Client: How does a minibinder grip a surface that mixes oily side chains, which favor burial, with acidic ones, which need water or a polar partner? That is the problem at this site on ribonuclease VapC from Halobacteria.

The target is: MIFLDSWVWLEYLFSGEKDDEAGALIQRANTPEEGGLITPTVLAEISYRLRVVEDAEAAQEAVRAVHDYEYIDSVPLIDEIAEYAAELRYEYYEPGERELSYADAVHLATAVVHDDCDALYSGDPGFADLDEIETVVL

The starting binder is: VIIRLFDMYVNRARDGTVSVESQKRFLRSAGETVPLRSEEDREFKRRALALAAGDSTYEELLALMEEQLAYLERNQ

Predicted structure:
């Protein structure tokens, strides 16, 4: 399974420079052979960004569309993941260098602890060169 | 954004990974919110709301979404 960071979804939804690569990842993740992972914080970031740039109706529809993928699972934020996310953020956060948000740390912690997660995909260079899991920065 | 929402539903419908109910919900929302700038927009609204409310088939829902996606791509 592959973890799809909110950057992947937003790059696709907003037709960004790498939207073809982002769309291919989403399509690959939505297969029984692969499978995909997100978190509620991925949905929150998508919803917030669309409310800012578009409107509430677009945000609600995007969240439904993302949530309704058959082979992409939303992993709940349990206490153990939240605590591990804080440890990862403490280890890696560096002002001006790697500004890893709490949401990014939750995404990373979720991907690391999930038994079937092979890699985390993002376009954020803040995910580059981590020891805990393979990361692919687009 | 609206083009990519159609693209998401079209791809899943082609792969058989989205239900009739989900397609109807999307088309109802898209029909309710479409800007009425042209005759094509008014026609899409009428067809989307009719299919969402009726005993529409999977094939009818997919065909309308594909038609609208193609229209939106030509006019962006």
């Amino acid at each position: 399974m592959i973890f799809l960071d909110s950057w992947v979804w937003l790059e696709y939804l907003f037709s960004g420079e790498k939207d073809d690569e982002a769309g291919a990842l989403i399509q690959r993740a939505n297969t029984p052979e692969e499978g995909g992972l997100i978190t509620p914080t991925v949905l929150a970031e998508i919803s917030y960004r669309l409310r800012v740039v578009e409107d509430a109706e677009a945000a609600q529809e995007a969240v439904r569309a993302v949530h309704d993928y058959e082979y992409i699972d939303s992993v709940p934020l349990i206490d153990e993941i939240a605590e591990y996310a804080a440890e990862l953020r403490y280890e890696y956060y560096e002002p001006g260098e790697r500004e890893l948000s709490y949401a990014d740390a939750v995404h990373l912690a979720t991907a690391v602890v999930h038994d079937d997660c092979d890699a985390l995909y993002s376009g954020d260079p803040g995910f580059a060169d981590l020891d805990e899991i393979e990361t692919v920065v687009l | 954004v609206i083009i990519r929402l159609f693209d998401m539903y079209v791809n899943r419908a082609r792969d058989g990974t989205v239900s009739v109910e989900s397609q109807k919900r999307f088309l109802r929302s898209a029909g309710e919110t479409v800007p009425l700038r042209s005759e094509e927009d008014r026609e899409f609204k009428r067809r989307a709301l009719a299919l969402a409310a009726g005993d529409s088939t999977y094939e009818e829902l997919l065909a309308l979404m594909e038609e609208q996606l193609a229209y939106l791509e030509r006019n962006q």

Consultant: Every structure and effect we discuss is computed rather than measured. Substitutions are always in the binder, and each mutant is built on the running best and compared with it.

Client: Is predicted binding stronger or weaker with Y9W/G16L/R25Q?

Consultant: Weaker. The mutant enlarges a ring in helix 1, replaces a flexible loop glycine and removes a charge from helix 2. Neither it nor the start has a reliable placement on the target, so contacts cannot explain why.

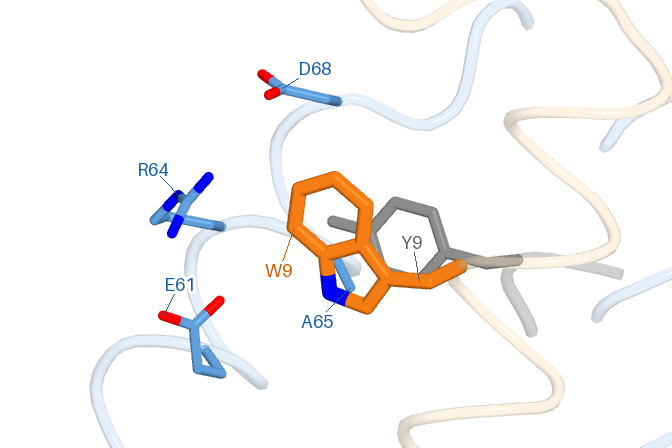
Y9W near target E61, R64, A65 and D68, with the old side chain gray, the new one orange and target residues blue. In every panel, a dashed line is a polar contact in that particular model; the text goes by what most predictions agree on, which may be fewer bonds.

Client: Would R4W/L5I/R12A bind less well than the start?

Consultant: Yes, less well, by prediction. Helix 1 loses two arginines that might complement an acidic surface, but the binding geometry remains too uncertain to assign a cause.

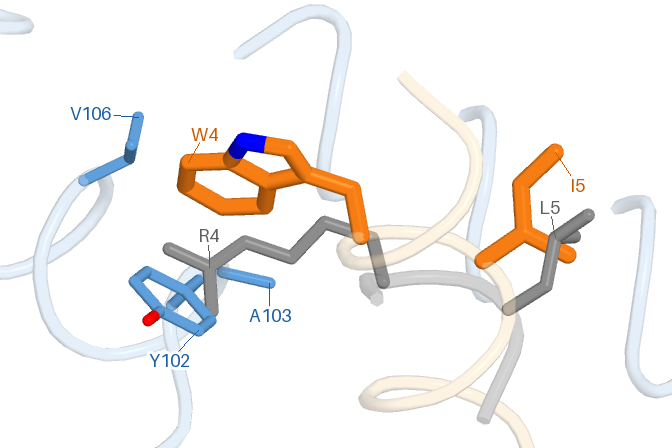
R4W and L5I near target Y102, A103 and V106, with the old binder laid onto the new pose.

Client: Does D7E hold on as well as the start?

Consultant: Yes, and it is predicted to hold better. The binder now has a well-defined placement, with E7 in helix 1 hydrogen-bonding to target Y12. The extra methylene plausibly brings the carboxylate within easier reach. This becomes the running best.

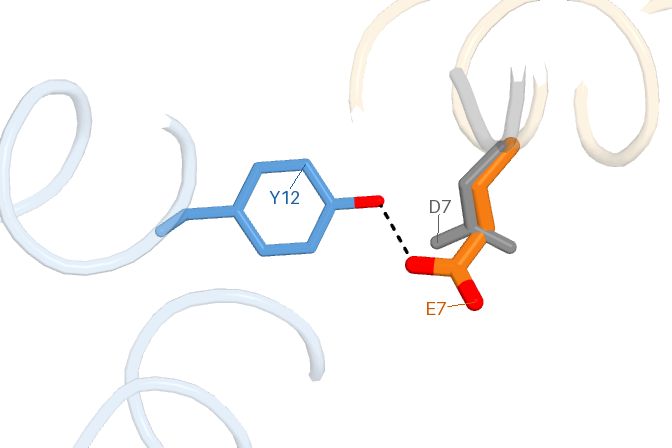
D7E beside target Y12.

Client: Any binding benefit from R4K/Y9E?

Consultant: None; it is a predicted liability. Lysine keeps the arginine's salt bridge to target D19 but loses its hydrogen bonds to target S15 and the Y12 backbone. Binder Y9 hydrogen-bonds to target E61 and rests on A65, whereas glutamate sits near target D68, probably repelling it. New contacts elsewhere apparently do not compensate.

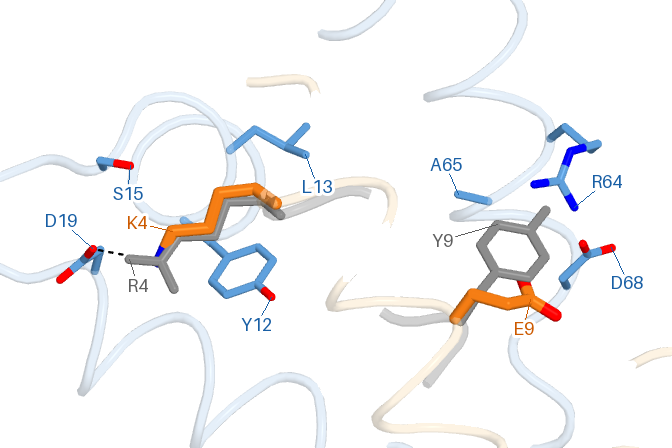
R4K and Y9E with target Y12, S15, D19, A65 and D68.

Client: Does R12W/T17Y/T33A leave binding better or worse?

Consultant: Far worse in the prediction, with no dependable placement. In the running best, binder R12 hydrogen-bonds to the target backbone at A65 and D68, loop T17 to target N30, and T33 touches target E57. Lost polar bonds or added bulk could be responsible.

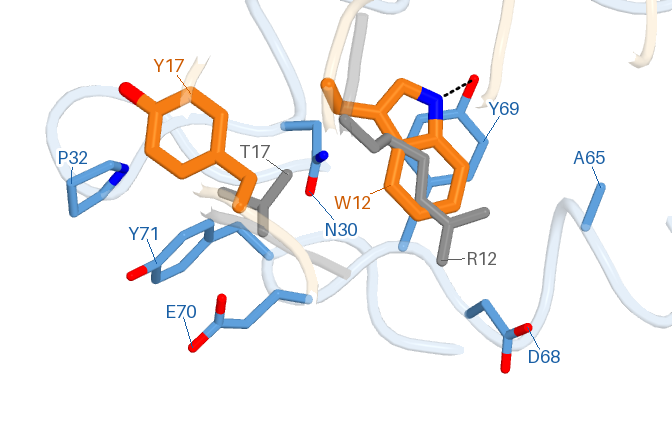
R12W and T17Y with target N30, A65, D68, Y69 and Y71.

Client: Pick the word for S29H: stronger or weaker?

Consultant: Much weaker, as modelled. Binder S29 in helix 2 only grazes target E61 and R64, yet histidine leaves the docking uncertain. Perhaps its ring needs more room than this spot offers.

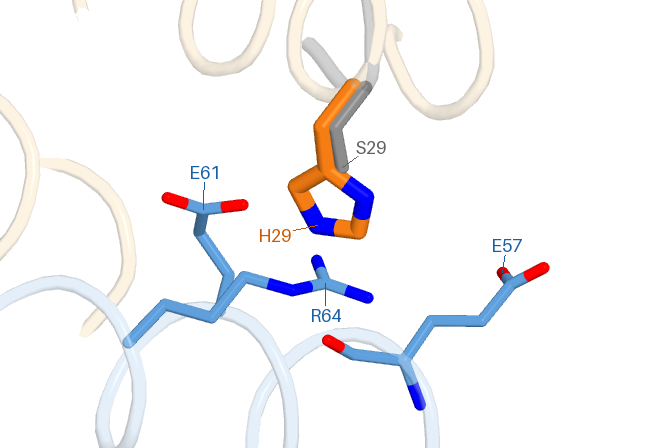
S29H laid onto the earlier design's pose, near target E57, E61 and R64.

Client: Would E7K/Y9F/R25L bind less well than the running best?

Consultant: Yes, far less well by prediction, with no clear docking. Each substitution removes a polar partner: the carboxylate for target Y12, the hydroxyl for target E61 and the positive charge for target D68. Their costs cannot be separated.

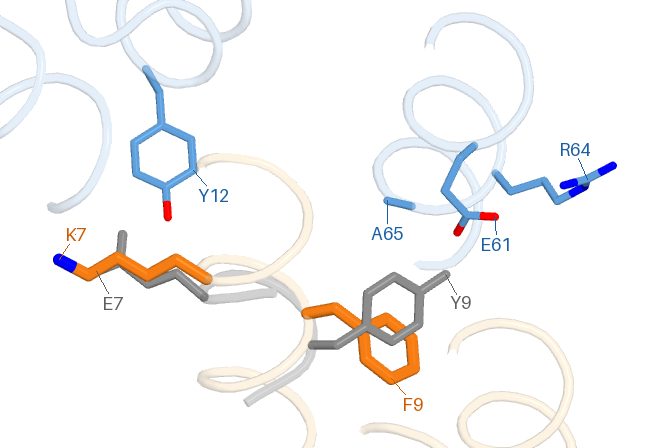
Y9F and E7K laid onto the earlier design's pose, near target Y12, E61, R64 and A65.

Client: Does T33S still hold on as well?

Consultant: No, its computed hold is much poorer and its placement unreliable. Binder T33 in helix 2 leans on target E57, and serine lacks only its methyl group. That modest contact hardly explains so large a loss.

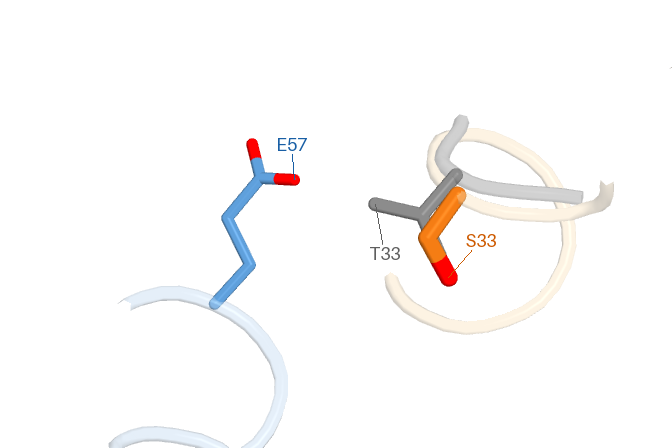
T33S laid onto the earlier design's pose, beside target E57.

Client: Is there any benefit from R4V/E7F/Y9S?

Consultant: None; it is a large predicted liability, without a settled binding mode. Valine cannot reproduce arginine's polar bonds to target Y12, S15 and D19. Phenylalanine cannot keep the hydrogen bond to target Y12, and serine probably falls short of target E61 and A65.

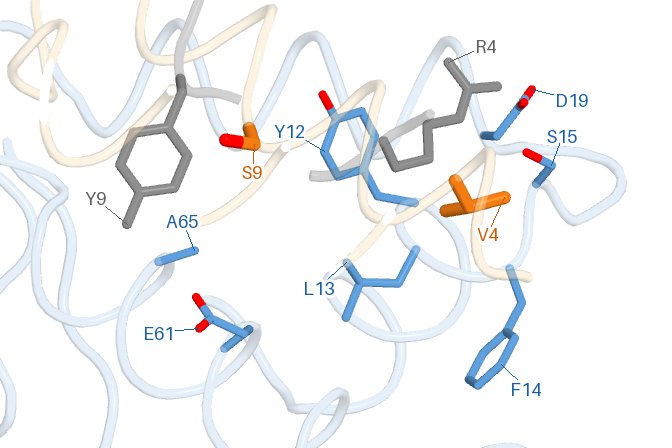
R4V and Y9S with target Y12, S15, D19, E61 and A65.

Client: Tell me whether M8G/N11D/R25V binds better or worse.

Consultant: Far worse, as computed, and its position is unresolved. Binder M8 nestles against target Y12, A65 and Y69; glycine removes that side chain and may loosen helix 1. However, the mutant also gives up R25's salt bridge to target D68 and adds charge where N11 skims target Q27.

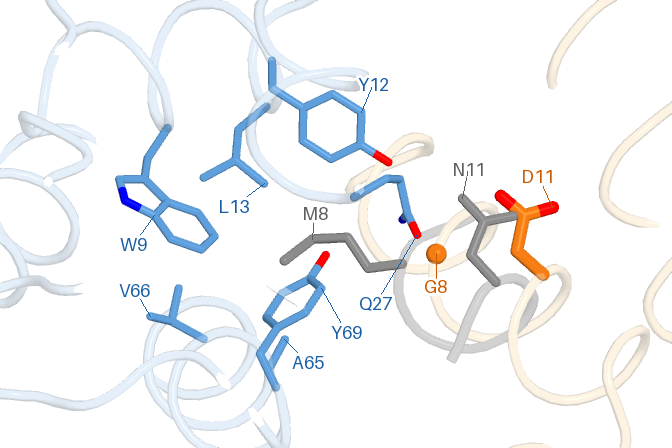
M8G and N11D with target Y12, Q27, A65 and Y69.

Client: Stronger or weaker with E7D/R12M/S19P?

Consultant: Much stronger by prediction, and all three carry forward. Binder M12 gives up arginine's hydrogen bonds but still lies against target D68 and Y69, while D7 keeps the bond to target Y12. Binder Y9 switches its hydrogen bond from target E61 to D68. Methionine may suit the aromatic neighbor, and P19, without lasting target contact, may stiffen its loop, but neither effect is isolated.

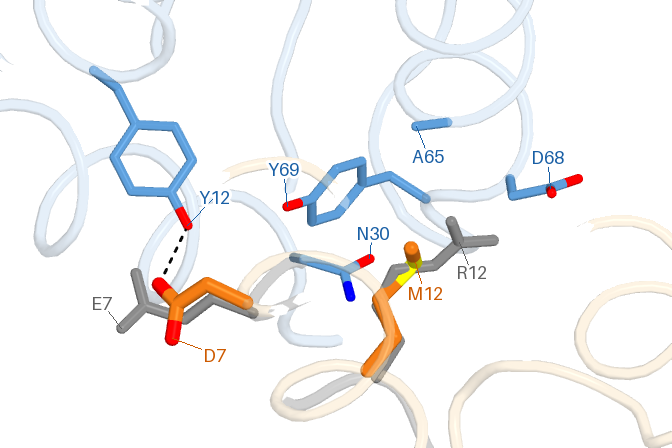
R12M and E7D with target Y12, A65, D68 and Y69.

Client: Would R4Q/R25E/F26M bind less well than this new running best?

Consultant: Yes, predicted binding drops. Binder Q4 still contacts target Y12, L13 and S15 but loses the salt bridge to D19. Binder E25 pairs with target R64 at the cost of bridges to E61 and D68, and M26 loses phenylalanine's faint touch on target E61. Leaving those acids without positive partners may be the cost.

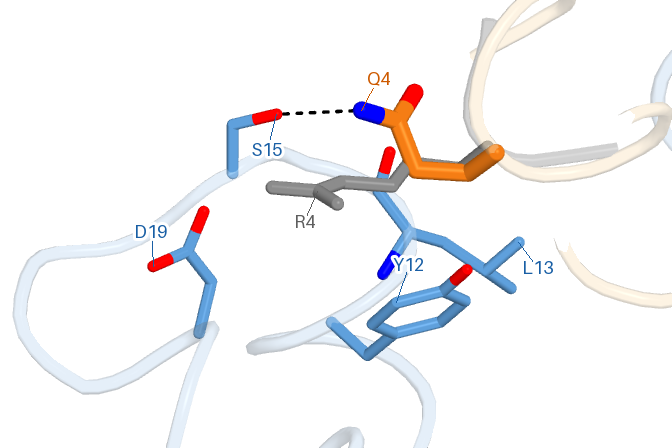
R4Q with target Y12, L13, S15 and D19.

Client: Does R4P/L5V/F26M keep as good a grip?

Consultant: No, its modelled grip is far weaker. Proline loses the bonds to target S15 and D19. Binder L5 touches target E61 and A62, while the shorter valine reaches only A62, and M26 makes no lasting contact. Binder V1 also leaves target F14, L50 and E54, suggesting that the start of helix 1 shifts.

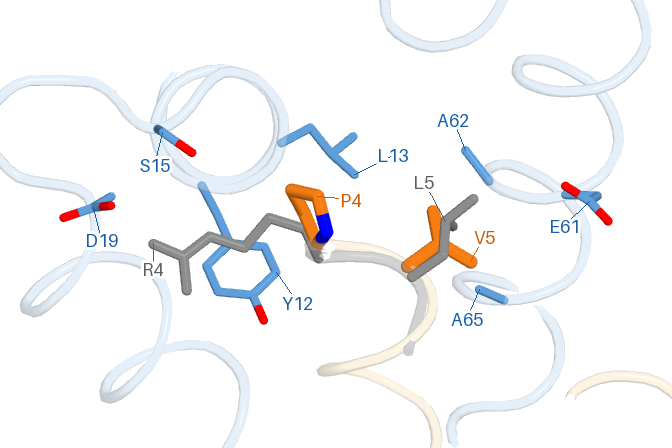
R4P and L5V with target Y12, S15, D19, E61 and A62.

Client: Any binding benefit from Y58A?

Consultant: No predicted benefit, and no harm. Position 58 lies in helix 4, where neither side chain steadily engages the target. The running best stays as it is.

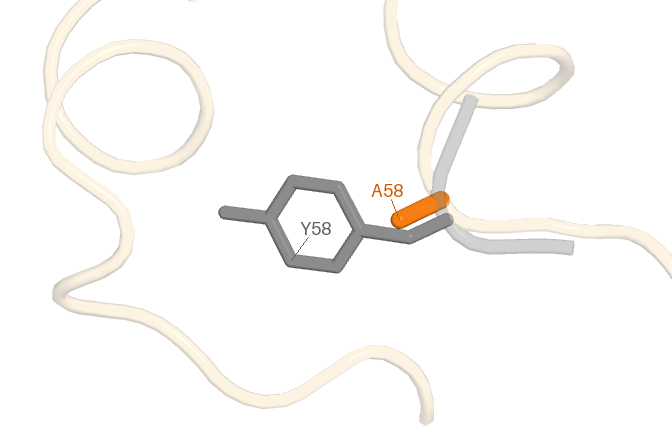
Y58A, with no target residue close enough to draw.

Client: Is binding better or worse with L5A/F26D?

Consultant: Far worse by prediction, with no trustworthy placement. Alanine trims the leucine that meets target E61 and A62, and aspartate adds an acid where F26 brushes target E61. Lost packing and repulsion are both plausible.

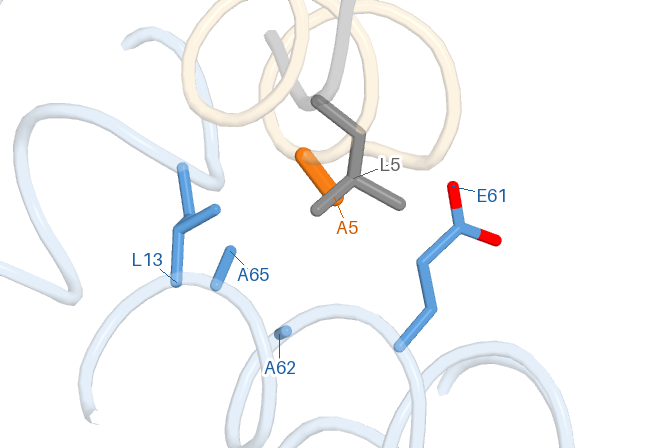
L5A with target L13, E61, A62 and A65.

Client: Which word fits R4K/D7S, stronger or weaker?

Consultant: Neither; computed binding is about equal, so it is not kept. Binder K4 loses arginine's hydrogen bonds but retains the packing and the salt bridge to target D19, while S7 merely grazes target Y12. Those hydrogen bonds seem dispensable here. That casts suspicion on Y9E in the earlier R4K/Y9E mutant, though the background differs.

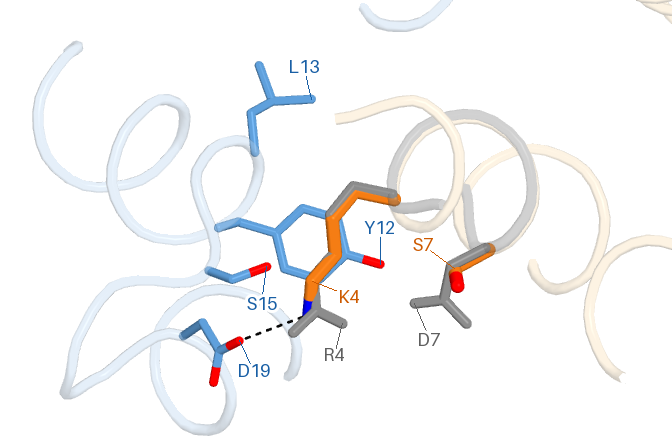
R4K and D7S with target Y12, L13, S15 and D19.

Client: Would L5W/D7V/M8V bind less well?

Consultant: Yes, it is expected to bind far less well, and its docking is uncertain. Tryptophan may crowd target E61 and A62, V7 cannot keep the hydrogen bond to target Y12, and V8 lacks methionine's reach toward target Y12, A65 and Y69. Valines also tend to destabilize helices.

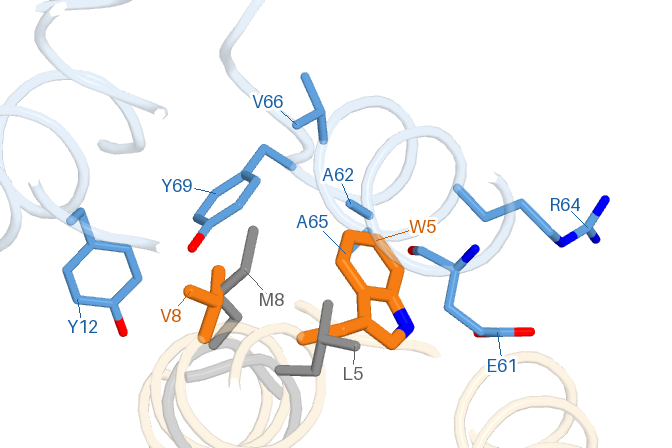
L5W and M8V laid onto the earlier design's pose, near target Y12, E61, A62, A65 and Y69.

Client: Does D7E/Y58A hold on as well as the running best?

Consultant: Yes, and better still in the prediction, so both are kept. Binder E7 preserves aspartate's hydrogen bond to target Y12 and also rests against that residue, while A58 makes no lasting contact. Since Y58A alone is neutral, the longer acid is the likely source of the gain.

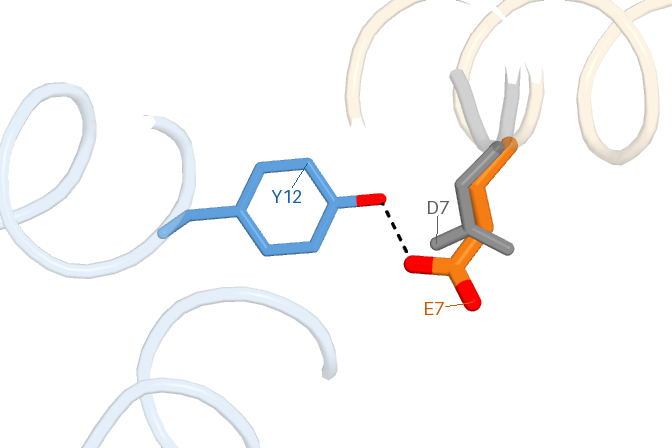
D7E beside target Y12.

Client: Any benefit from E7K/P19S?

Consultant: None; it is a predicted liability. Lysine only brushes target Y12, and binder R4 loses its hydrogen bond to that residue's backbone. Position 19 has no steady contact either way, though serine might loosen the loop.

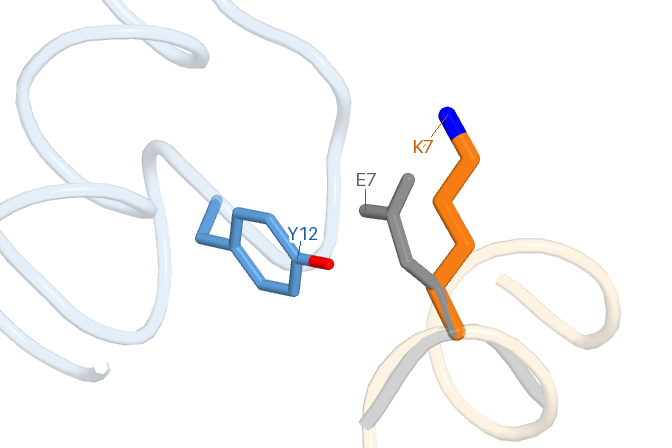
E7K beside target Y12.

Client: Which design is best overall?

Consultant: The one carrying D7E/R12M/S19P/Y58A, predicted to bind far better than the start through a confidently modelled interface.

Its sequence is: VIIRLFEMYVNMARDGTVPVESQKRFLRSAGETVPLRSEEDREFKRRALALAAGDSTAEELLALMEEQLAYLERNQ

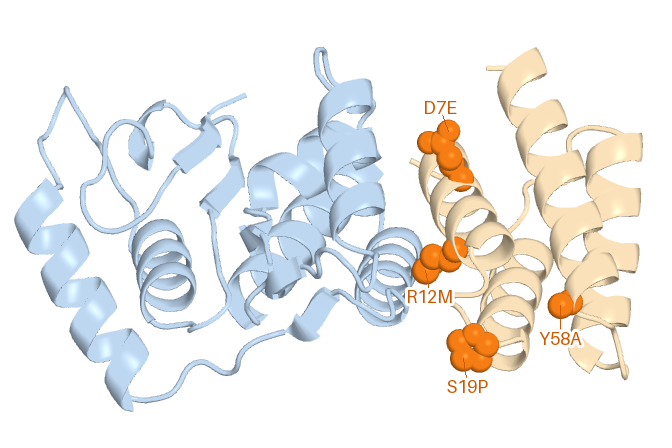
The final complex, with the target pale blue, the binder pale orange and side chains that differ from the start as orange spheres.

Client: What does this target want from a binder?

Consultant: The predictions favor a helix with nonpolar packing flanked by polar partners. Binder V1 meets target F14, L50 and E54; L5 meets target E61 and A62; and flexible M8 and M12 share target Y69. Position 4 seems to want a long, positive side chain for target D19. The clearest preference is glutamate over aspartate at position 7, for both bonding and packing with target Y12. Binder Y9 offers a ring to target A65 and a hydroxyl to target D68.

Beyond that helix, the favored design uses small hydroxyl side chains, T17 for target N30 and S29 for target E61, and pairs R25 with target D68. It also has P19, which may help indirectly, and T33, whose predicted importance remains unexplained.

The predictions argue directly against histidine at binder position 29 and serine at 33. Less certainly, because these substitutions come in groups, they disfavor removing the positive charge at 4 or 25, placing lysine at 7 or an acid at 9, and shortening the nonpolar side chains at 5 and 8.